# Editing a helical minibinder against PapD

The surface of interest on PapD, the P pilus assembly chaperone of Enterobacterales, spans several strands, adjoining loops and short helical segments. It mixes nonpolar side chains with polar groups and exposed backbone.

Target sequence: MIKLISKLAILPFLLTCFNAYSAFTLNGTRFIYDEGRKNIAVEVKNNSEKAYGGQVWIDNLKGDDVFFVPAPNLFKVAANEKQLVRLIYINDILPKDRESLFWLNVQEIPPVASAEEGNVLAVALNTQVKLIYRPKILAESREDAEKNITYSGSTLKNPTPYYFALTQVSVNNKPLSLSADVERSISLFPPFSEMDLQRPLSGKVTVEAIDDYGARRVIELQ

Starting binder, 63 residues: SELERIRALFAYLVTLGLARSTQARLAASTDGDERKRLARELAGRLADFQKAWITIHKLLEKL

All structures and binding changes here come from computer prediction, not from laboratory measurement. Each design is compared with the template, the best design up to that point. Edits are always in the binder, and target residues are marked as PapD's.

## Design 1: His57→Ile

In the His57→Ile variant, predicted recognition of the target is poorer than in the template. The edit replaces a polar ring on helix 2 with a branched hydrocarbon. Neither this design nor the starting binder can be placed reliably on PapD, so contacts cannot explain the drop.

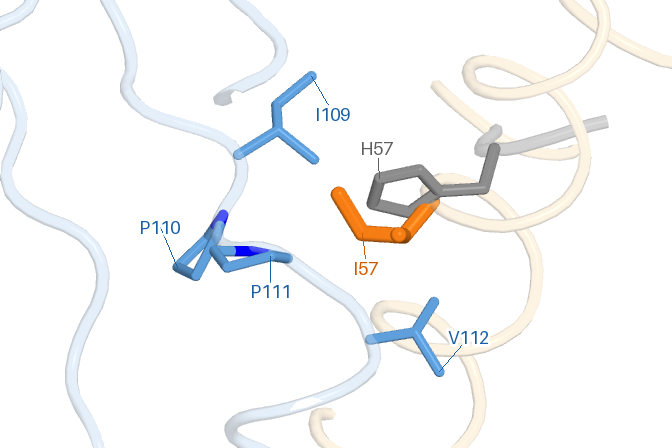
His57→Ile near PapD Ile109 to Val112, with the old side chain gray, the new one orange and target residues blue. Each close-up shows one of several predicted models, with close polar atoms joined by dashes; the text follows the consensus of the predictions, so the two can differ.

## Design 2: Gly17→Arg

In the Gly17→Arg variant, the bond with the target is predicted to be about as strong as in the template. Arginine generally suits a helix better than glycine, but this helix 1 edit leaves the binder's placement uncertain. The starting binder remains the template.

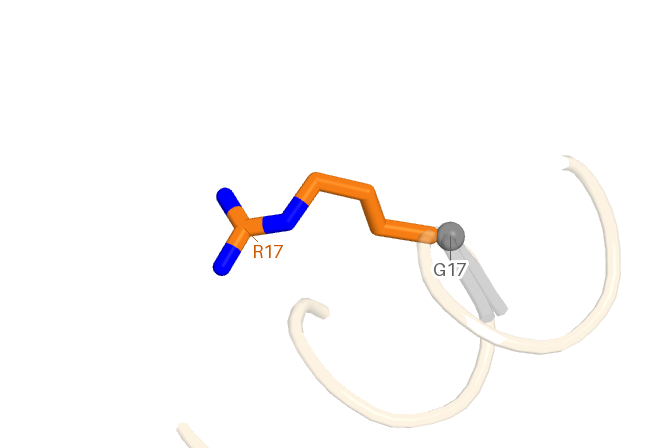
Gly17→Arg, with no PapD residue near enough to be drawn.

## Design 3: Leu9→Met and Glu61→Asp

Leu9→Met with Glu61→Asp is predicted to give a far better binder. The model now settles on a defined arrangement. On helix 1, the flexible Met9 lies against PapD Gln55, Asn73 and Leu74, with a backbone hydrogen bond to that glutamine. On helix 2, the negative Asp61 forms a salt bridge with PapD Lys76.

Each helix plausibly gains an anchor, though the credit cannot be divided between the edits. This design becomes the template.

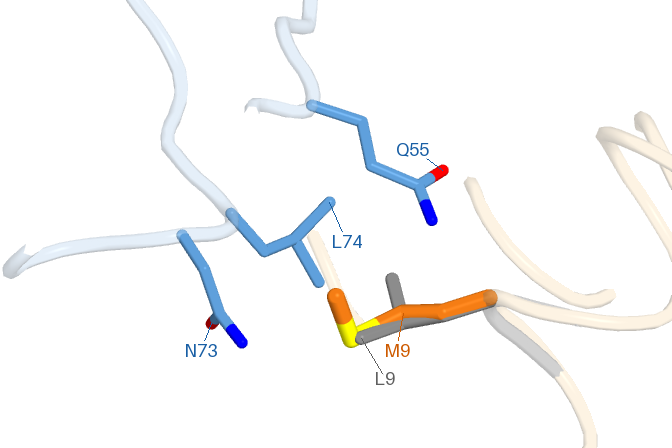
Leu9→Met beside PapD Gln55, Asn73 and Leu74, with the old binder superimposed on the new pose.

## Design 4: Leu13→Met and Phe49→Leu

With Leu13→Met and Phe49→Leu, predicted recognition is far poorer than in the template. Leu13 on helix 1 normally rests against PapD Gln55, Trp57 and Gln107, while Phe49 on helix 2 covers PapD Val120 and Leu121. The variant has no reliable placement. Both replacements are nonpolar, which suggests that shape matters at one or both positions.

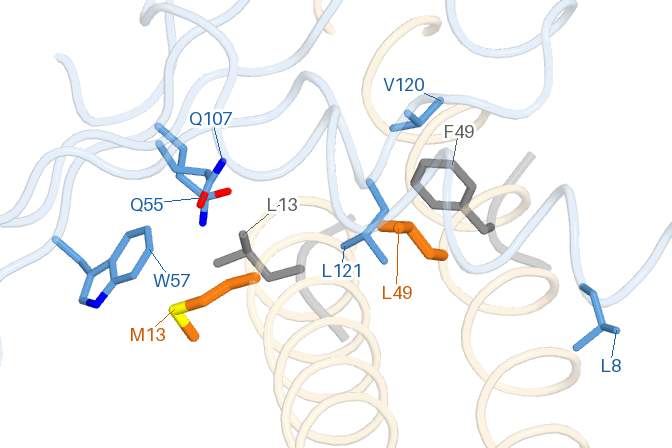
Leu13→Met and Phe49→Leu with PapD Gln55, Trp57, Gln107, Val120 and Leu121.

## Design 5: Tyr12→Phe and His57→Asn

With Tyr12→Phe and His57→Asn, modelled binding is about as strong as in the template, which stays. On helix 1, Phe12 lacks the tyrosine's hydrogen bond to the backbone of PapD Glu108, but still meets PapD Ile109 and adds Gln107. Asn57 loses the histidine's contact with PapD Ile109 yet preserves its hydrogen bond to the backbone of PapD Pro110. These conservative replacements seem to do enough of the same work.

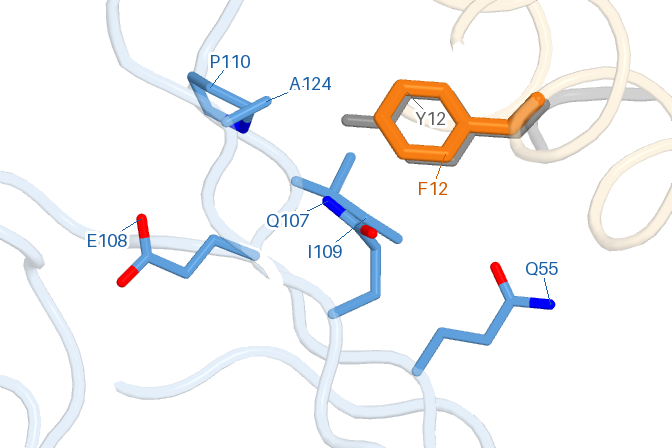
Tyr12→Phe near PapD Gln107, Glu108 and Ile109.

## Design 6: Leu16→Lys and Trp53→Tyr

Leu16→Lys with Trp53→Tyr is expected to make a worse binder. Where Leu16 on helix 1 only grazes PapD Gln107, Leu121 and Ala124, Lys16 presses against them and hydrogen-bonds to the alanine's backbone. On helix 2, Tyr53 covers less of the PapD stretch from Pro110 to Val120 than tryptophan does, but adds hydrogen bonds to its backbone. The new bonds may not repay the lost packing or the cost of partly burying a charge.

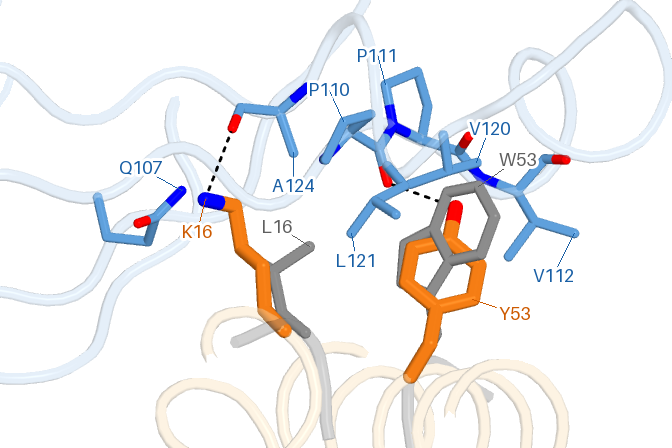
Trp53→Tyr and Leu16→Lys among PapD Gln107, Pro110, Val112, Leu121 and Ala124.

## Design 7: Gly17→Arg and Trp53→Ser

In the variant with Gly17→Arg and Trp53→Ser, predicted recognition improves over the template. Position 17 makes no lasting target contact before or after. Ser53 merely brushes PapD Val112, giving up the tryptophan's broad packing and its hydrogen bond to the PapD Pro110 backbone. Elsewhere, binder Leu16 settles onto PapD Leu121, and binder Tyr12 loses its bond to PapD Glu108.

These contacts do not readily explain the gain. Gly17→Arg alone is neutral in design 2, but that binder has no defined placement, so the serine cannot simply take the credit. Both edits enter the template.

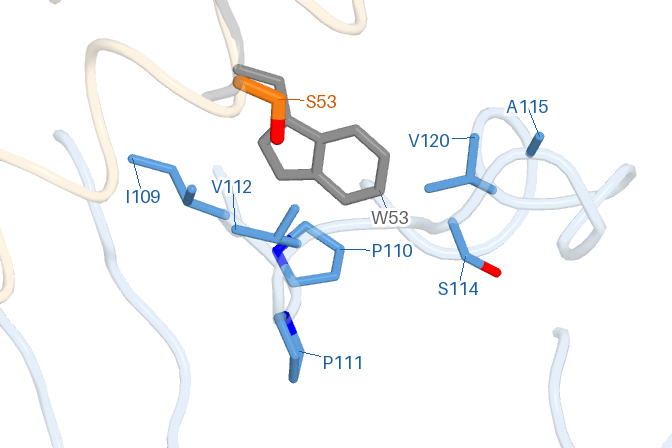
Trp53→Ser beside PapD Pro110, Pro111, Val112, Ala115 and Val120.

## Design 8: Phe49→Trp

In the Phe49→Trp variant, the computed bond with the target is about as strong as in the template. The larger ring covers the same PapD Val120 and Leu121, with small contact gains and losses elsewhere. Either aromatic appears to fit, and phenylalanine stays.

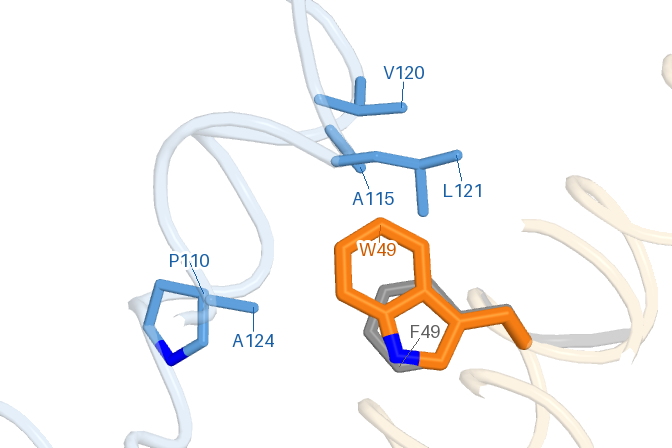
Phe49→Trp near PapD Val120 and Leu121, with the old binder overlaid on the new pose.

## Design 9: Arg20→Trp and Asp61→Arg

Arg20→Trp with Asp61→Arg yields a far worse predicted binder, with no dependable placement. In the template, Arg20 on helix 1 hydrogen-bonds to the backbone of PapD Leu121 and Ala124, and binder Asp61 pairs with PapD Lys76. A rigid tryptophan is unlikely to reproduce those hydrogen bonds, and Arg61 would face a like charge. Either could account for the loss.

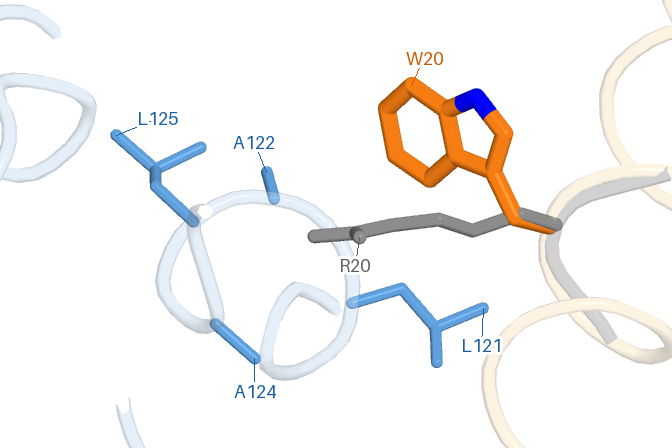
Arg20→Trp near PapD Leu121 and Ala124, with the variant superimposed on the earlier pose.

## Design 10: Arg5→Trp and Ile56→Met

With Arg5→Trp and Ile56→Met, modelled recognition is far poorer than in the template. There, Arg5 on helix 1 hydrogen-bonds to PapD Asn73 and leans on Leu74, while binder Ile56 on helix 2 nestles among PapD Gln55, Leu74 and Ile109. The variant's position is unresolved, perhaps because the edits disturb the fit around that shared leucine.

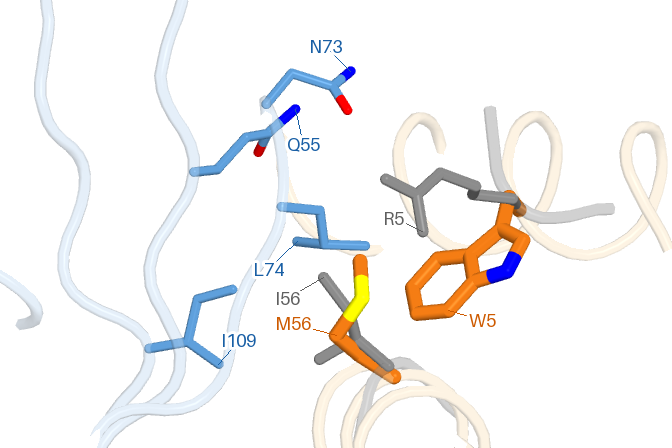
Ile56→Met and Arg5→Trp with PapD Gln55, Asn73, Leu74 and Ile109.

## Design 11: Leu16→Tyr and His57→Met

With Leu16→Tyr and His57→Met, predicted binding is about as strong as in the template. Tyr16 keeps PapD Leu121 and trades Ala124 for Trp57, Gln107 and Asn126. Met57 lacks the hydrogen bond to PapD Pro110 but spreads to PapD Tyr52 and Lys76. Binder Arg17 gains a salt bridge with PapD Asp59, while binder Leu13 and Arg20 lose some contacts. Gains and losses apparently cancel, and the template stands.

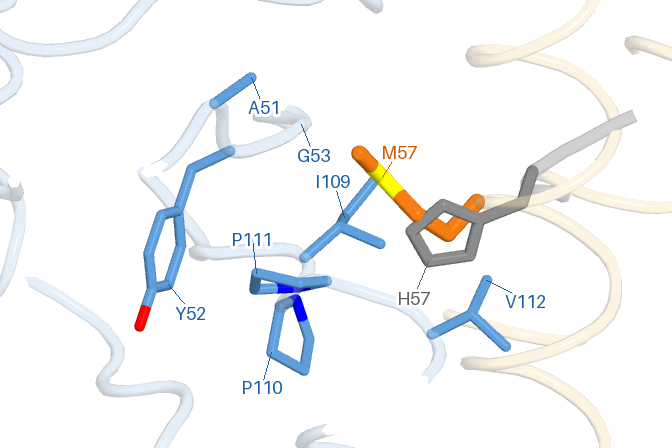
His57→Met near PapD Tyr52 and Ile109 to Val112.

## Design 12: Arg20→Lys and Gln50→Ser

Arg20→Lys with Gln50→Ser is predicted to be a roughly neutral change. Lysine, also long and positive, reproduces the arginine's hydrogen bonds to the backbone of PapD Leu121 and Ala124. Gln50 on helix 2 hardly reaches PapD Ala115, so losing that touch probably costs little. Neither edit is kept.

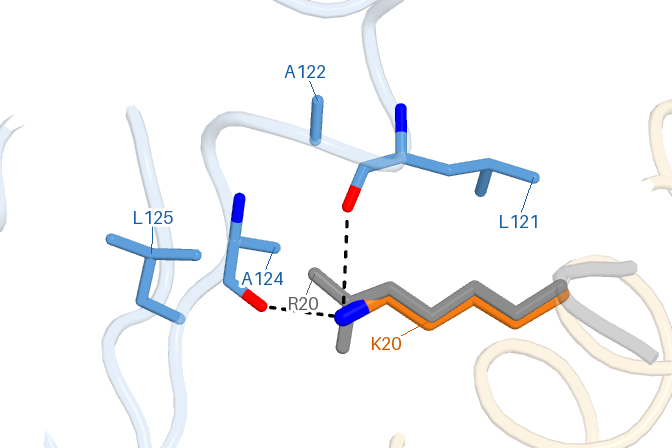
Arg20→Lys beside PapD Leu121, Ala122, Ala124 and Leu125.

## Design 13: Leu60→Tyr and Asp61→Glu

With Leu60→Tyr and Asp61→Glu, computed recognition is far poorer than in the template. Leu60 on helix 2 fits against PapD Gly53, Leu74, Phe75 and Lys76. The variant docks differently, with Tyr60 on PapD Ile90 and binder Glu61 lacking a stable partner. Tyrosine may be too bulky, or glutamate too long for the salt bridge to PapD Lys76.

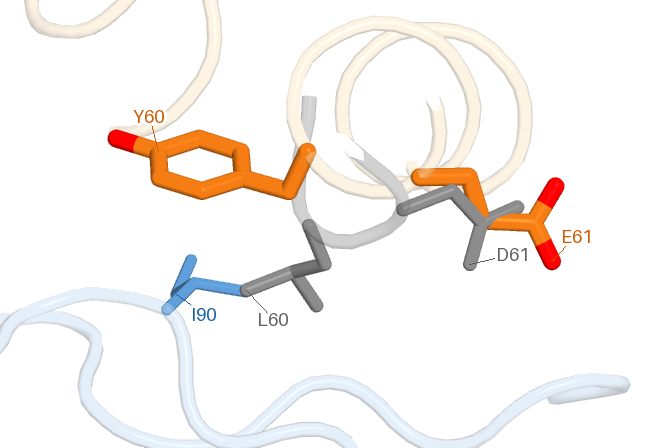
Leu60→Tyr and Asp61→Glu with PapD Ile90, the old binder overlaid on the new pose.

## Design 14: Gln23→Val and Ile56→Tyr

With Gln23→Val and Ile56→Tyr, the bond with the target is expected to be far weaker than in the template. No clear docking emerges. Gln23 on helix 1 only skims PapD Leu121, whereas binder Ile56 sits against PapD Gln55, Leu74 and Ile109. Together with design 10, this casts suspicion on replacing the isoleucine, although neither design isolates it.

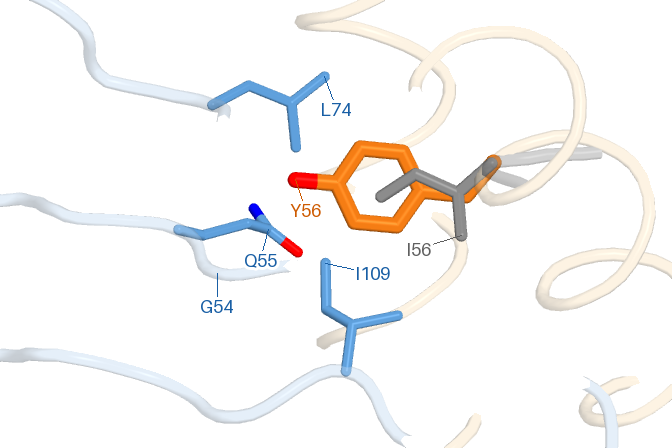
Ile56→Tyr among PapD Gly54, Gln55, Leu74 and Ile109, with the variant placed on the earlier pose.

## Design 15: Gln50→Met and His57→Asn

Gln50→Met with His57→Asn comes out about neutral in the prediction. Met50 lies more fully on PapD Ala115 and reaches Glu116. Asn57 again holds the backbone of PapD Pro110, though with less packing than histidine. The exchange brings no evident benefit, so the template is unchanged.

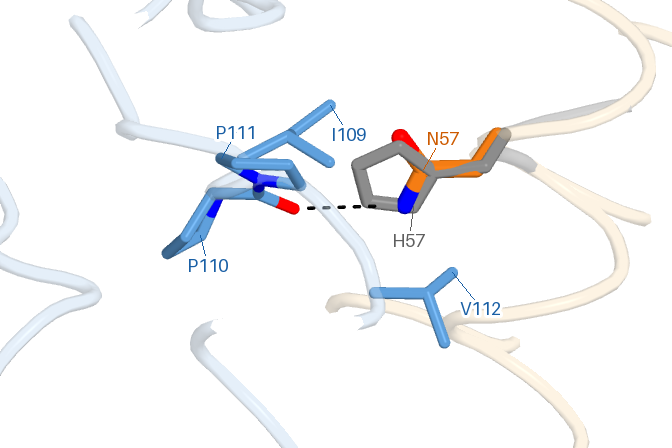
His57→Asn near PapD Ile109 to Val112, with the old binder superimposed on the new pose.

## Design 16: Leu16→Tyr and Arg20→Met

With Leu16→Tyr and Arg20→Met, predicted recognition is poorer than in the template. Tyr16 leaves PapD Leu121 and hydrogen-bonds to the Ala124 backbone, binder Met20 makes no lasting contact, and binder Phe49 slips off PapD Val120. Since Tyr16 is tolerated in design 11, the likelier cause is that methionine cannot donate the arginine's hydrogen bonds.

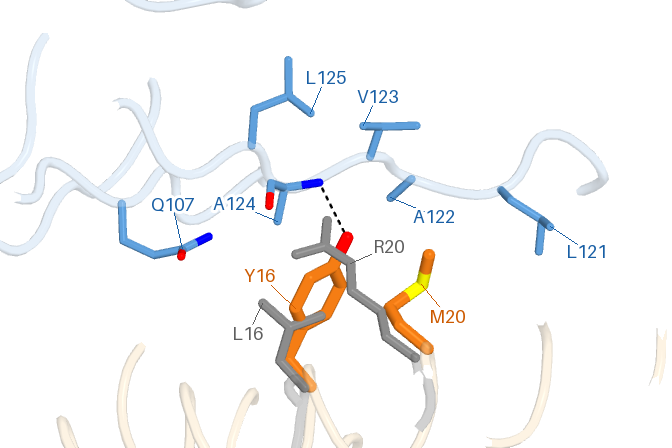
Leu16→Tyr and Arg20→Met near PapD Gln107 and Leu121 to Leu125.

## Design 17: Leu46→Lys

In the Leu46→Lys variant, the modelled bond with the target is stronger than in the template. Both side chains reach PapD Leu121 from helix 2, and binder His57 loses touch with PapD Pro111, so contacts do not explain the gain. Possibly lysine's hydrocarbon stem preserves the packing while its charged tip suits the surrounding water. This design becomes the template.

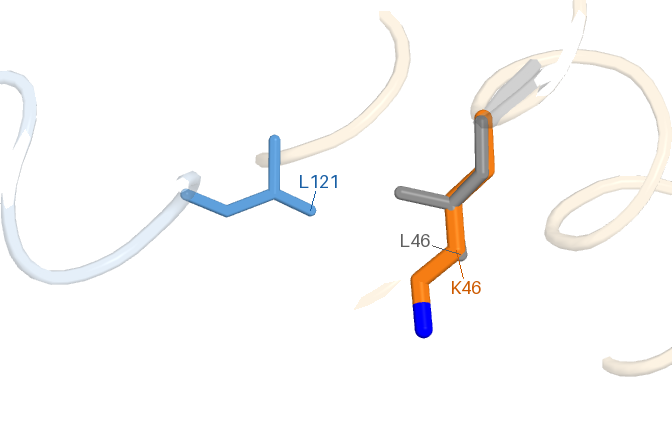
Leu46→Lys beside PapD Leu121.

## Design 18: His57→Ile

His57→Ile on this template is predicted to give a worse binder. Ile57 keeps PapD Val112 and adds Pro111, but cannot hydrogen-bond to the Pro110 backbone. Binder Tyr12 gains contacts, while binder Leu63 leaves PapD Leu74. Methionine also lacks that hydrogen bond yet is tolerated in design 11, so isoleucine may simply be unable to compensate with wider packing. Histidine stays.

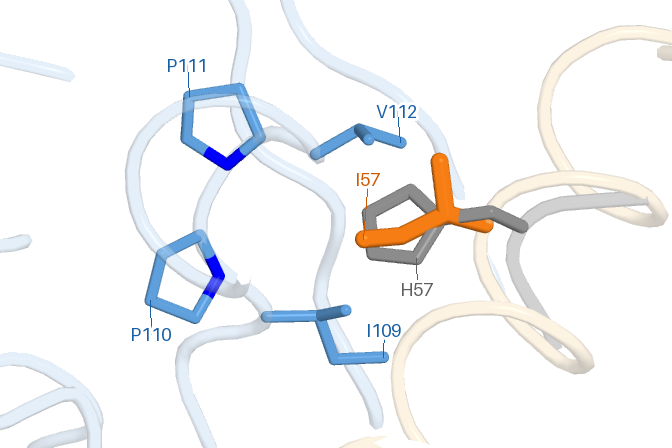
His57→Ile beside PapD Ile109, Pro110, Pro111 and Val112.

## The best design and what PapD asks of a binder

Design 17 ranks highest and is predicted to bind far better than the start, with a confidently modelled interface. It carries Leu9→Met, Gly17→Arg, Leu46→Lys, Trp53→Ser and Glu61→Asp.

Final sequence: SELERIRAMFAYLVTLRLARSTQARLAASTDGDERKRLARELAGRKADFQKASITIHKLLDKL

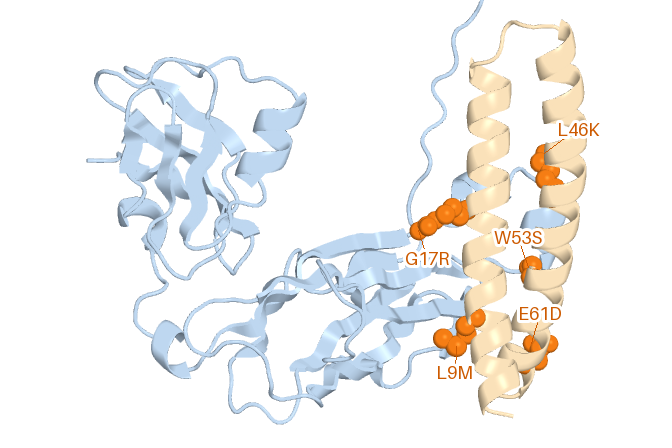
The whole final complex, with PapD pale blue, the binder pale orange and side chains that differ from the start as orange spheres.

The predictions favor closely fitted nonpolar side chains over PapD's strands: binder Met9, Leu13, Ile56 and Leu60 together cover PapD Gln55, Trp57, Leu74 and Ile109. Around PapD Val120 and Leu121, they favor an aromatic ring at binder position 49 and lysine over leucine at 46.

Among polar contacts, they favor aspartate at 61 opposite PapD Lys76, arginine or lysine at 20 for the backbone of PapD Leu121 and Ala124, and histidine or asparagine at 57 for that of PapD Pro110, with methionine also tolerated there. Binder Arg5 holds PapD Asn73. Position 50 appears permissive, and 53 need not be large.

The predictions disfavor isoleucine at 57. With less certainty, because these edits come in pairs, they also argue against nonpolar residues at 20, positive charge at 16 or 61, added bulk at 5 or 60, and reshaping Leu13 or Ile56.